Scientist: The target is the AbiEi antitoxin C-terminal domain-containing protein from Micrococcales, possibly a single domain of it: MTPFPLIDGFAEPELQAIRLDGESYLLGDATVPLDIADSPAVRVAAVSDRRSRRLIAAGETAAWVWGASWRVPRRPEYLVELSARWRPAPGDEIDVRESIVHPDDVVRFGTGAVTTPLRTVIDLARFRAEFGPKEAGLVRALARLGAFDADRVIETMDRGRNLAGKRMAADRVRAALAAQPELTR

The starting minibinder is: SEILKQFEELVKKFSPELQKKLRELLKEFKEEVKKSEREEFFKILRKFSDKLFKALKEAGEKNAAPFEVVIYSLRRIQYTSPNWKSFLD

Computed backbone of the complex, before any changes:
């Protein structure tokens, strides 16, 4: 059983993990042996397979790695550090954004890397052109998974830095997390 | 449990003062969980998370991301284990 915090009983992860042959299950495009549990480490490996180690899973892709969504995006999203000399391969179906990346922003699982739940919320709130129910739902799920509230997100964005879109992002996060029952107190 | 061992391995790398602070926060968290029902776990975990990351920030620690993994792992326990308090051992 591979539970996700958004699922109030079951069954999305169970459906994804069950295969007709009984020997493996799918995570994104990866086929994984049944004796290897679904986890952020396995998920980041699935989206980092055969890709540059400079790429950091981010945005909705990171949300999927943490289990905040049940389906990997068709076009995986990544950050790369501003100082990295990364170039896309012809035909790659990925989205890459150059960004300032601090050690606090990234978790590494072997050769794969993903933004923390907190940084993922910040990126979704700052960079998504549209911020509707889907995006708000991802923010709520990530905040539950990381056990943080809107104040911590906003405080983190305020740390001595000129972040474009900070006020808009703060508003988006406050609105999304105000819909949580625990936040009405 | 493996999660609490992971926490201790991370804590060992800090100054003695920070180690003491973080171990006290963990002790407080564990005591609150012992007295709680499953439905209270998230609120208790959020309180622990807030105190933990505030202490790390005040100490100037720049590599706090592994503690987000610890919190994530603890969050999953509420949904993955019928004996959810067993991680305290």
């Amino acid at each position: 059983m591979t539970p996700f915090p958004l699922i109030d009983g079951f069954a999305e992860p169970e459906l994804q993990a069950i295969r007709l042959d009984g020997e493996s299950y799918l995570l994104g495009d990866a086929t994984v042996p049944l004796d290897i549990a679904d986890s952020p480490a396995v998920r980041v490996a699935a989206v980092s397979d055969r890709r540059s180690r400079r790429l950091i899973a981010a945005g909705e892709t990171a949300a999927w790695v943490w289990g905040a969504s049940w389906r990997v995006p068709r076009r995986p999203e990544y950050l790369v550090e501003l100082s990295a000399r990364w170039r896309p391969a012809p035909g790659d179906e990925i989205d890459v954004r150059e960004s300032i990346v601090h050690p606090d922003d990234v978790v590494r699982f072997g050769t794969g890397a993903v933004t923390t739940p907190l940084r993922t919320v910040i990126d979704l709130a700052r960079f998504r052109a549209e911020f509707g129910p889907k995006e708000a739902g991802l923010v709520r799920a990530l905040a539950r998974l990381g056990a943080f509230d809107a104040d911590r997100v906003i405080e983190t964005m305020d740390r001595g830095r000129n972040l474009a879109g900070k006020r808009m992002a703060a508003d988006r996060v406050r609105a999304a997390l105000a819909a949580q029952p625990e936040l009405t107190r | 449990s493996e999660i609490l061992k992971q926490f201790e391995e991370l804590v060992k790398k800090f100054s003695p003062e920070l180690q003491k602070k973080l171990r006290e926060l963990l002790k407080e968290f564990k005591e609150e969980v012992k007295k709680s029902e499953r439905e209270e776990f998230f609120k208790i975990l959020r309180k622990f998370s807030d105190k933990l990351f505030k202490a790390l920030k005040e100490a100037g620690e720049k590599n706090a991301a592994p503690f987000e993994v610890v919190i994530y792992s603890l969050r999953r326990i509420q949904y993955t284990s019928p004996n959810w308090k067993s991680f305290l051992d």

All structures and binding effects here are computed rather than measured, and may be mistaken.

What does Glu68Tyr, in the binder's helix 4, do?

Colleague: Predicted binding is greatly improved, and this variant becomes the baseline. The glutamate hydrogen-bonds to the target's Thr116 and Leu118 backbone. Tyrosine gives up those bonds, but lies against target Thr116, Pro117, Gly146 and Phe148 and hydrogen-bonds to Arg152. A ring with a polar tip probably suits this partly nonpolar patch. Neighboring contacts shift too: binder Ser49 gains a hydrogen bond to the target's Gly146 backbone, and binder Asp50 a salt bridge to Arg152.

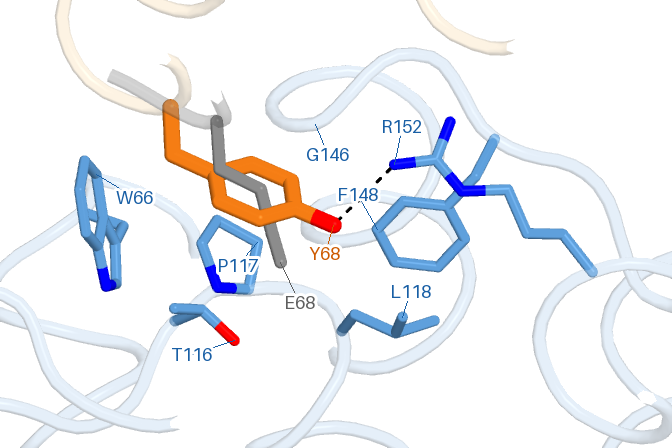
Glu68Tyr, with the old side chain gray, the new one orange and target residues blue, including Thr116, Pro117, Phe148 and Arg152. Only one of the repeated predictions is pictured each time, with dashes for its possible hydrogen bonds; a bond that most other predictions lack is treated as absent in the text.

Scientist: How about Phe53Glu, in helix 3?

Colleague: It is a much poorer predicted binder. The phenylalanine rests against target Arg152, whereas the glutamate variant cannot be placed reliably on the target. Although glutamate could in principle pair with arginine, a broad aromatic face seems more useful here than an opposite charge.

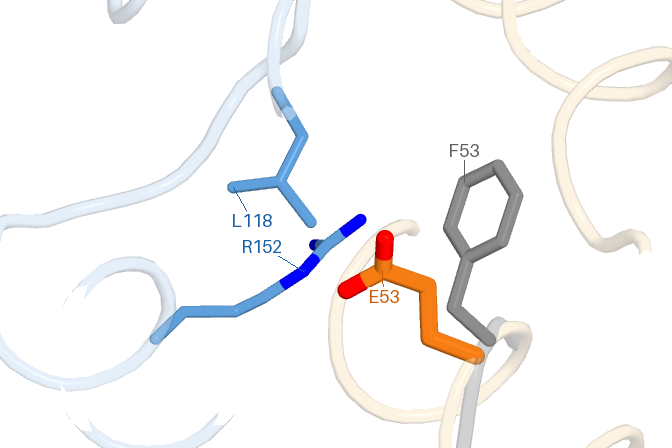
Phe53Glu laid onto the baseline's pose, with target Leu118 and Arg152.

Scientist: What happens with Tyr68Thr?

Colleague: Predicted binding is reduced, so tyrosine stays. Threonine still touches target Thr116 and Pro117 and picks up Trp66 and Val107, but loses Gly146, Phe148 and the hydrogen bond to Arg152. It is probably too short to span the patch.

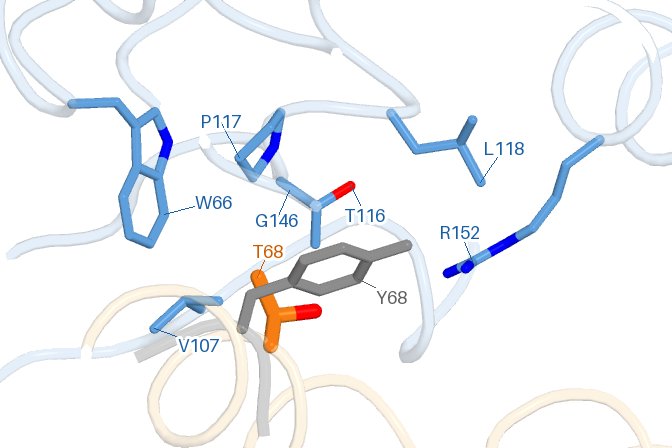
Tyr68Thr, with target residues including Trp66, Val107, Thr116 and Pro117.

Scientist: And Ser49Glu, in helix 3?

Colleague: That variant is far inferior by the score. The serine hydrogen-bonds to the target backbone at Gly146 and Ala147, and also to Arg152. With glutamate, no dependable binding arrangement emerges. Its longer, charged side chain may not fit so near the backbone, and it cannot donate a hydrogen bond as a hydroxyl does.

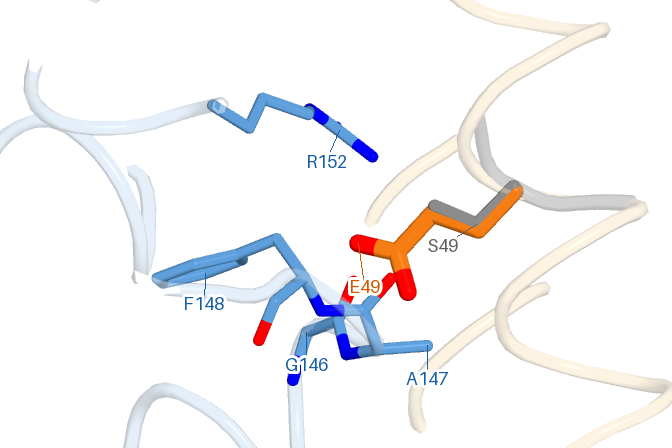
Ser49Glu overlaid on the baseline's pose, with target Gly146, Ala147, Phe148 and Arg152.

Scientist: Where does Ile71Val, in helix 4, leave things?

Colleague: Predicted binding is essentially unchanged, and the baseline keeps isoleucine. Both side chains sit against target Gly146 and Ala147, so a slightly smaller hydrophobic residue appears to do the same job. Binder Tyr79 also gains contact with target Arg185, without evident benefit.

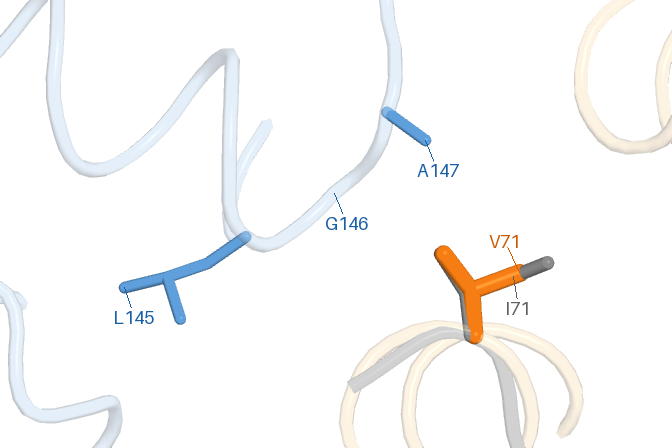
Ile71Val, with target Leu145, Gly146 and Ala147.

Scientist: What about Glu39Ile, in helix 3?

Colleague: It is about level by the score and is not carried forward. The glutamate has no consistent contact with the target, and isoleucine only grazes target Arg185. This position is probably too peripheral for the swap to matter.

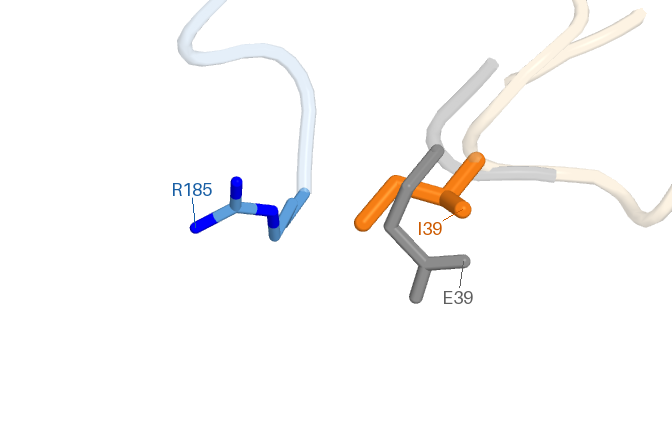
Glu39Ile, with target Arg185.

Scientist: How does Ser49Trp fare?

Colleague: It is predicted to diminish binding sharply. The binder's placement becomes uncertain, leaving no new contacts to interpret. The bulky indole likely cannot fit where serine's hydroxyl meets the target backbone.

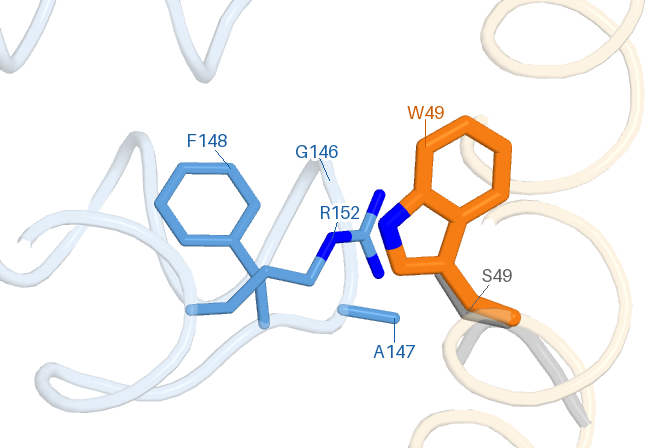
Ser49Trp laid onto the baseline's pose, with target Gly146, Ala147, Phe148 and Arg152.

Scientist: And Asn63Gly, in the loop before helix 4?

Colleague: This is a better predicted binder and becomes the baseline, carrying Glu68Tyr with it. The asparagine makes no lasting target contact, while glycine hydrogen-bonds through its backbone to target Asp104. Glycine allows backbone angles that other residues disfavor, which may let the loop settle against the aspartate. A salt bridge also appears between binder Arg46 and target Glu182, so the gain may not be purely local.

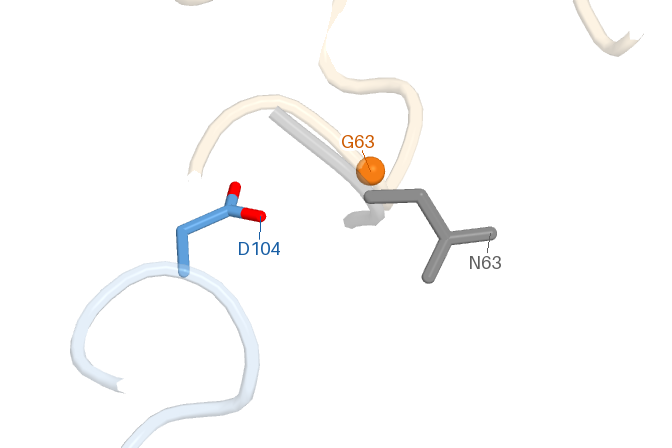
Asn63Gly, with target Asp104.

Scientist: What does Tyr68Arg do on that baseline?

Colleague: Predicted binding is greatly reduced, and the complex has no trustworthy geometry. Arginine removes the ring that covers target Pro117 and Phe148. It might also bring a positive charge toward target Arg152, where tyrosine offers a hydrogen bond.

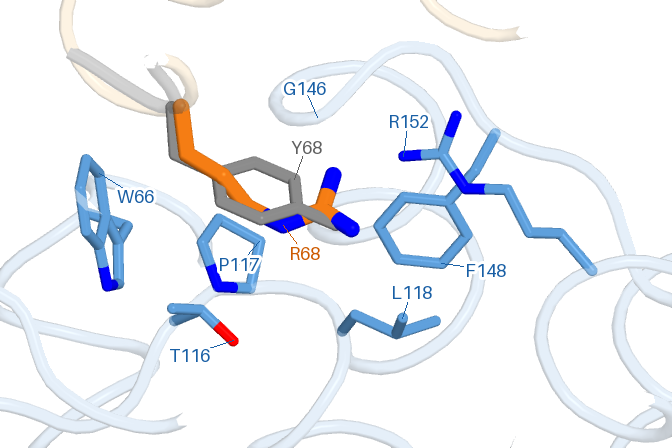
Tyr68Arg overlaid on the baseline's pose, with target residues including Pro117, Phe148 and Arg152.

Scientist: And Tyr68Leu?

Colleague: By the score it is far inferior, and its position on the target is unresolved. Leucine lacks tyrosine's flat ring and the hydroxyl available to target Arg152, suggesting that hydrophobicity alone is insufficient. The contacts do not explain why it fares worse than threonine.

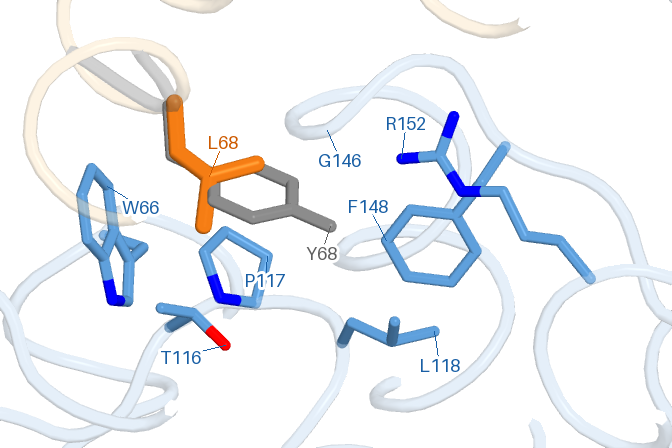
Tyr68Leu laid onto the baseline's pose, with target residues including Thr116, Pro117 and Arg152.

Scientist: What comes of Tyr79Phe, farther along helix 4?

Colleague: Predicted binding stays about the same, so tyrosine is retained. It hydrogen-bonds to target Arg144 and leans on Arg185, while phenylalanine keeps neither contact. The bridge from binder Arg46 to target Glu182 disappears too. These interactions apparently contribute little overall.

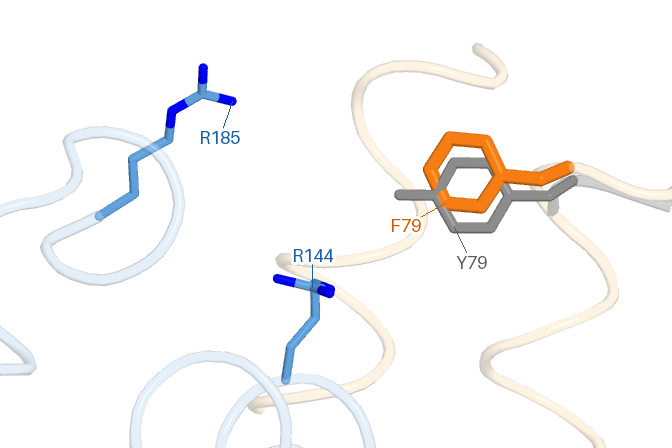
Tyr79Phe, with target Arg144 and Arg185.

Scientist: How about Arg75Leu, in the same helix?

Colleague: The result is a far poorer predicted binder. Binder Arg75 lies against target Arg144 despite their like charges, yet removing that apparent repulsion leaves no convincing docked arrangement. Arginine's length and polar end may suit this spot, but the contacts do not settle why.

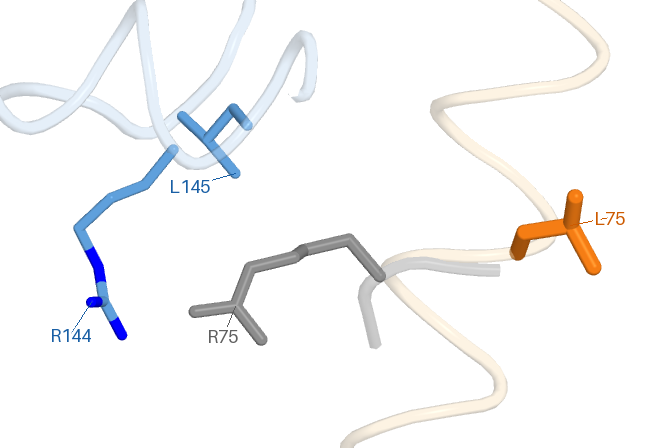
Arg75Leu overlaid on the baseline's pose, with target Arg144 and Leu145.

Scientist: What about Ala65Phe, near the start of helix 4?

Colleague: That mutation is predicted to diminish binding severely. Alanine's methyl group sits against target Asp104, and with phenylalanine the binder has no well-defined placement. There is probably too little room for a ring.

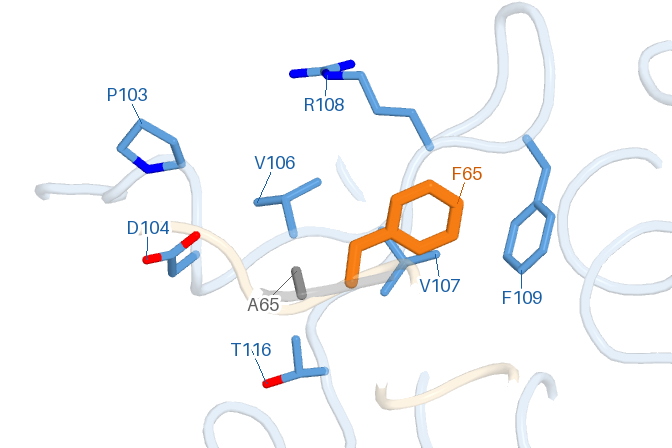
Ala65Phe laid onto the baseline's pose, with target residues including Asp104, Val106 and Val107.

Scientist: How does Ser49Tyr compare with the baseline?

Colleague: It is much inferior by the score. Tyrosine still touches target Ala147 but loses serine's hydrogen bonds to Gly146, Ala147 and Arg152. Binder Tyr68 also loses its bond to Arg152, and binder Leu45 its contact with Ala147. As with glutamate and tryptophan, extra bulk seems to disrupt a close fit.

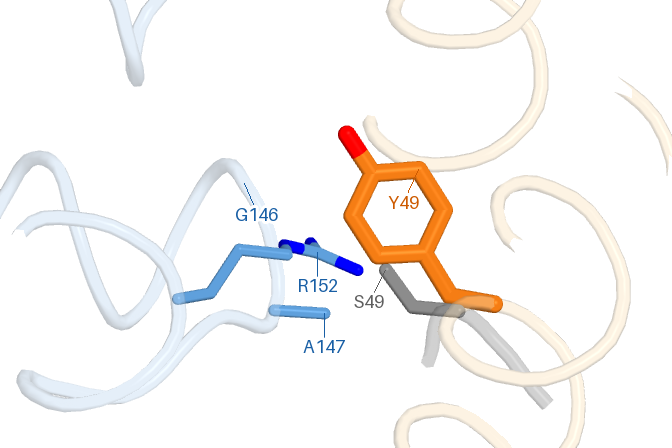
Ser49Tyr, with target Gly146, Ala147 and Arg152.

Scientist: And Asp50Asn, next door in helix 3?

Colleague: Predicted binding is effectively unchanged, and aspartate stays. It forms a salt bridge with target Arg152 but sits near the target's negatively charged Asp149. Asparagine removes that repulsion and trades the bridge for a hydrogen bond, so the effects may cancel.

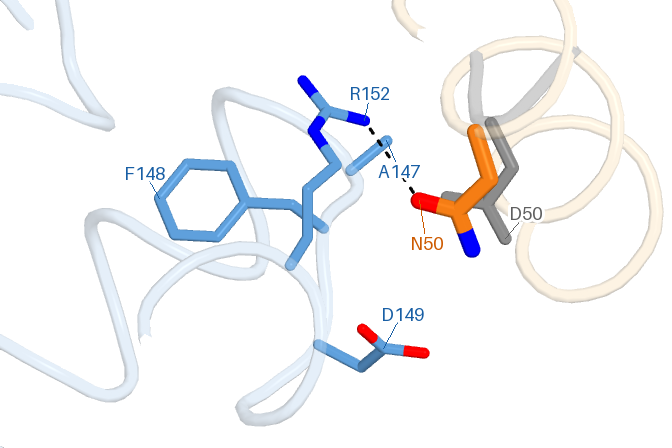
Asp50Asn, with target Ala147, Phe148, Asp149 and Arg152.

Scientist: What is the effect of Ile71Asn?

Colleague: It gives a much poorer predicted binder. Asparagine hydrogen-bonds to the target's Gly146 backbone but gives up isoleucine's packing against Gly146 and Ala147. Binder Phe42 also loses contact with target Ala147 and Glu182. Since valine is tolerated, nonpolar contact probably matters more here than the added bond.

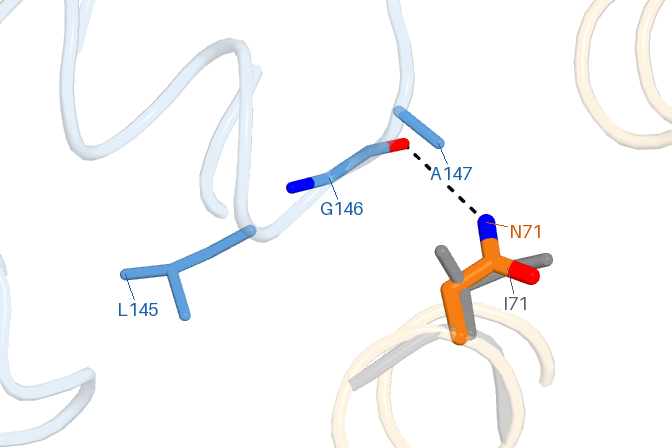
Ile71Asn, with target Leu145, Gly146 and Ala147.

Scientist: Which design is best overall?

Colleague: The one carrying Glu68Tyr and Asn63Gly, a far better predicted binder than the start, with a confidently modelled interface: SEILKQFEELVKKFSPELQKKLRELLKEFKEEVKKSEREEFFKILRKFSDKLFKALKEAGEKGAAPFYVVIYSLRRIQYTSPNWKSFLD

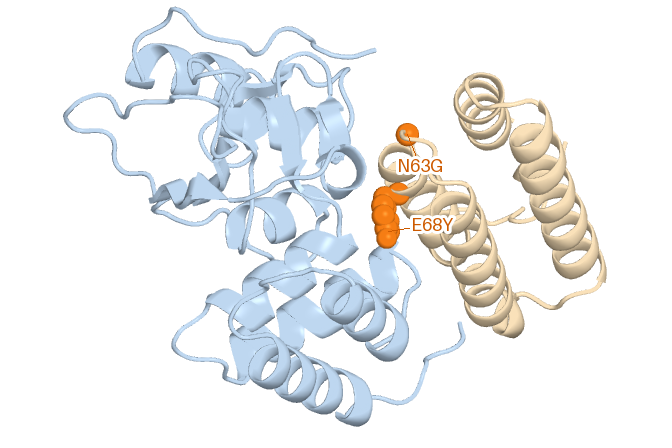
The final complex, with the target pale blue, the binder pale orange and the changes Glu68Tyr and Asn63Gly as orange spheres.

Scientist: So what does this target want from a binder?

Colleague: The predictions favor helices 3 and 4 fitting closely around the target's Gly146, Ala147 and Arg152. On the binder, that means tyrosine at 68 for its ring and hydroxyl, a small hydrogen-bonding serine at 49, an aromatic face at 53 and a branched hydrophobic residue at 71. They also favor arginine at 75, and glycine at 63 with alanine at 65 beside target Asp104. Binder positions 39, 50 and 79 tolerate the mutations tried.

The predictions argue against bulk at 49 or 65, against glutamate at 53, asparagine at 71 or leucine at 75, and against giving up the tyrosine at 68.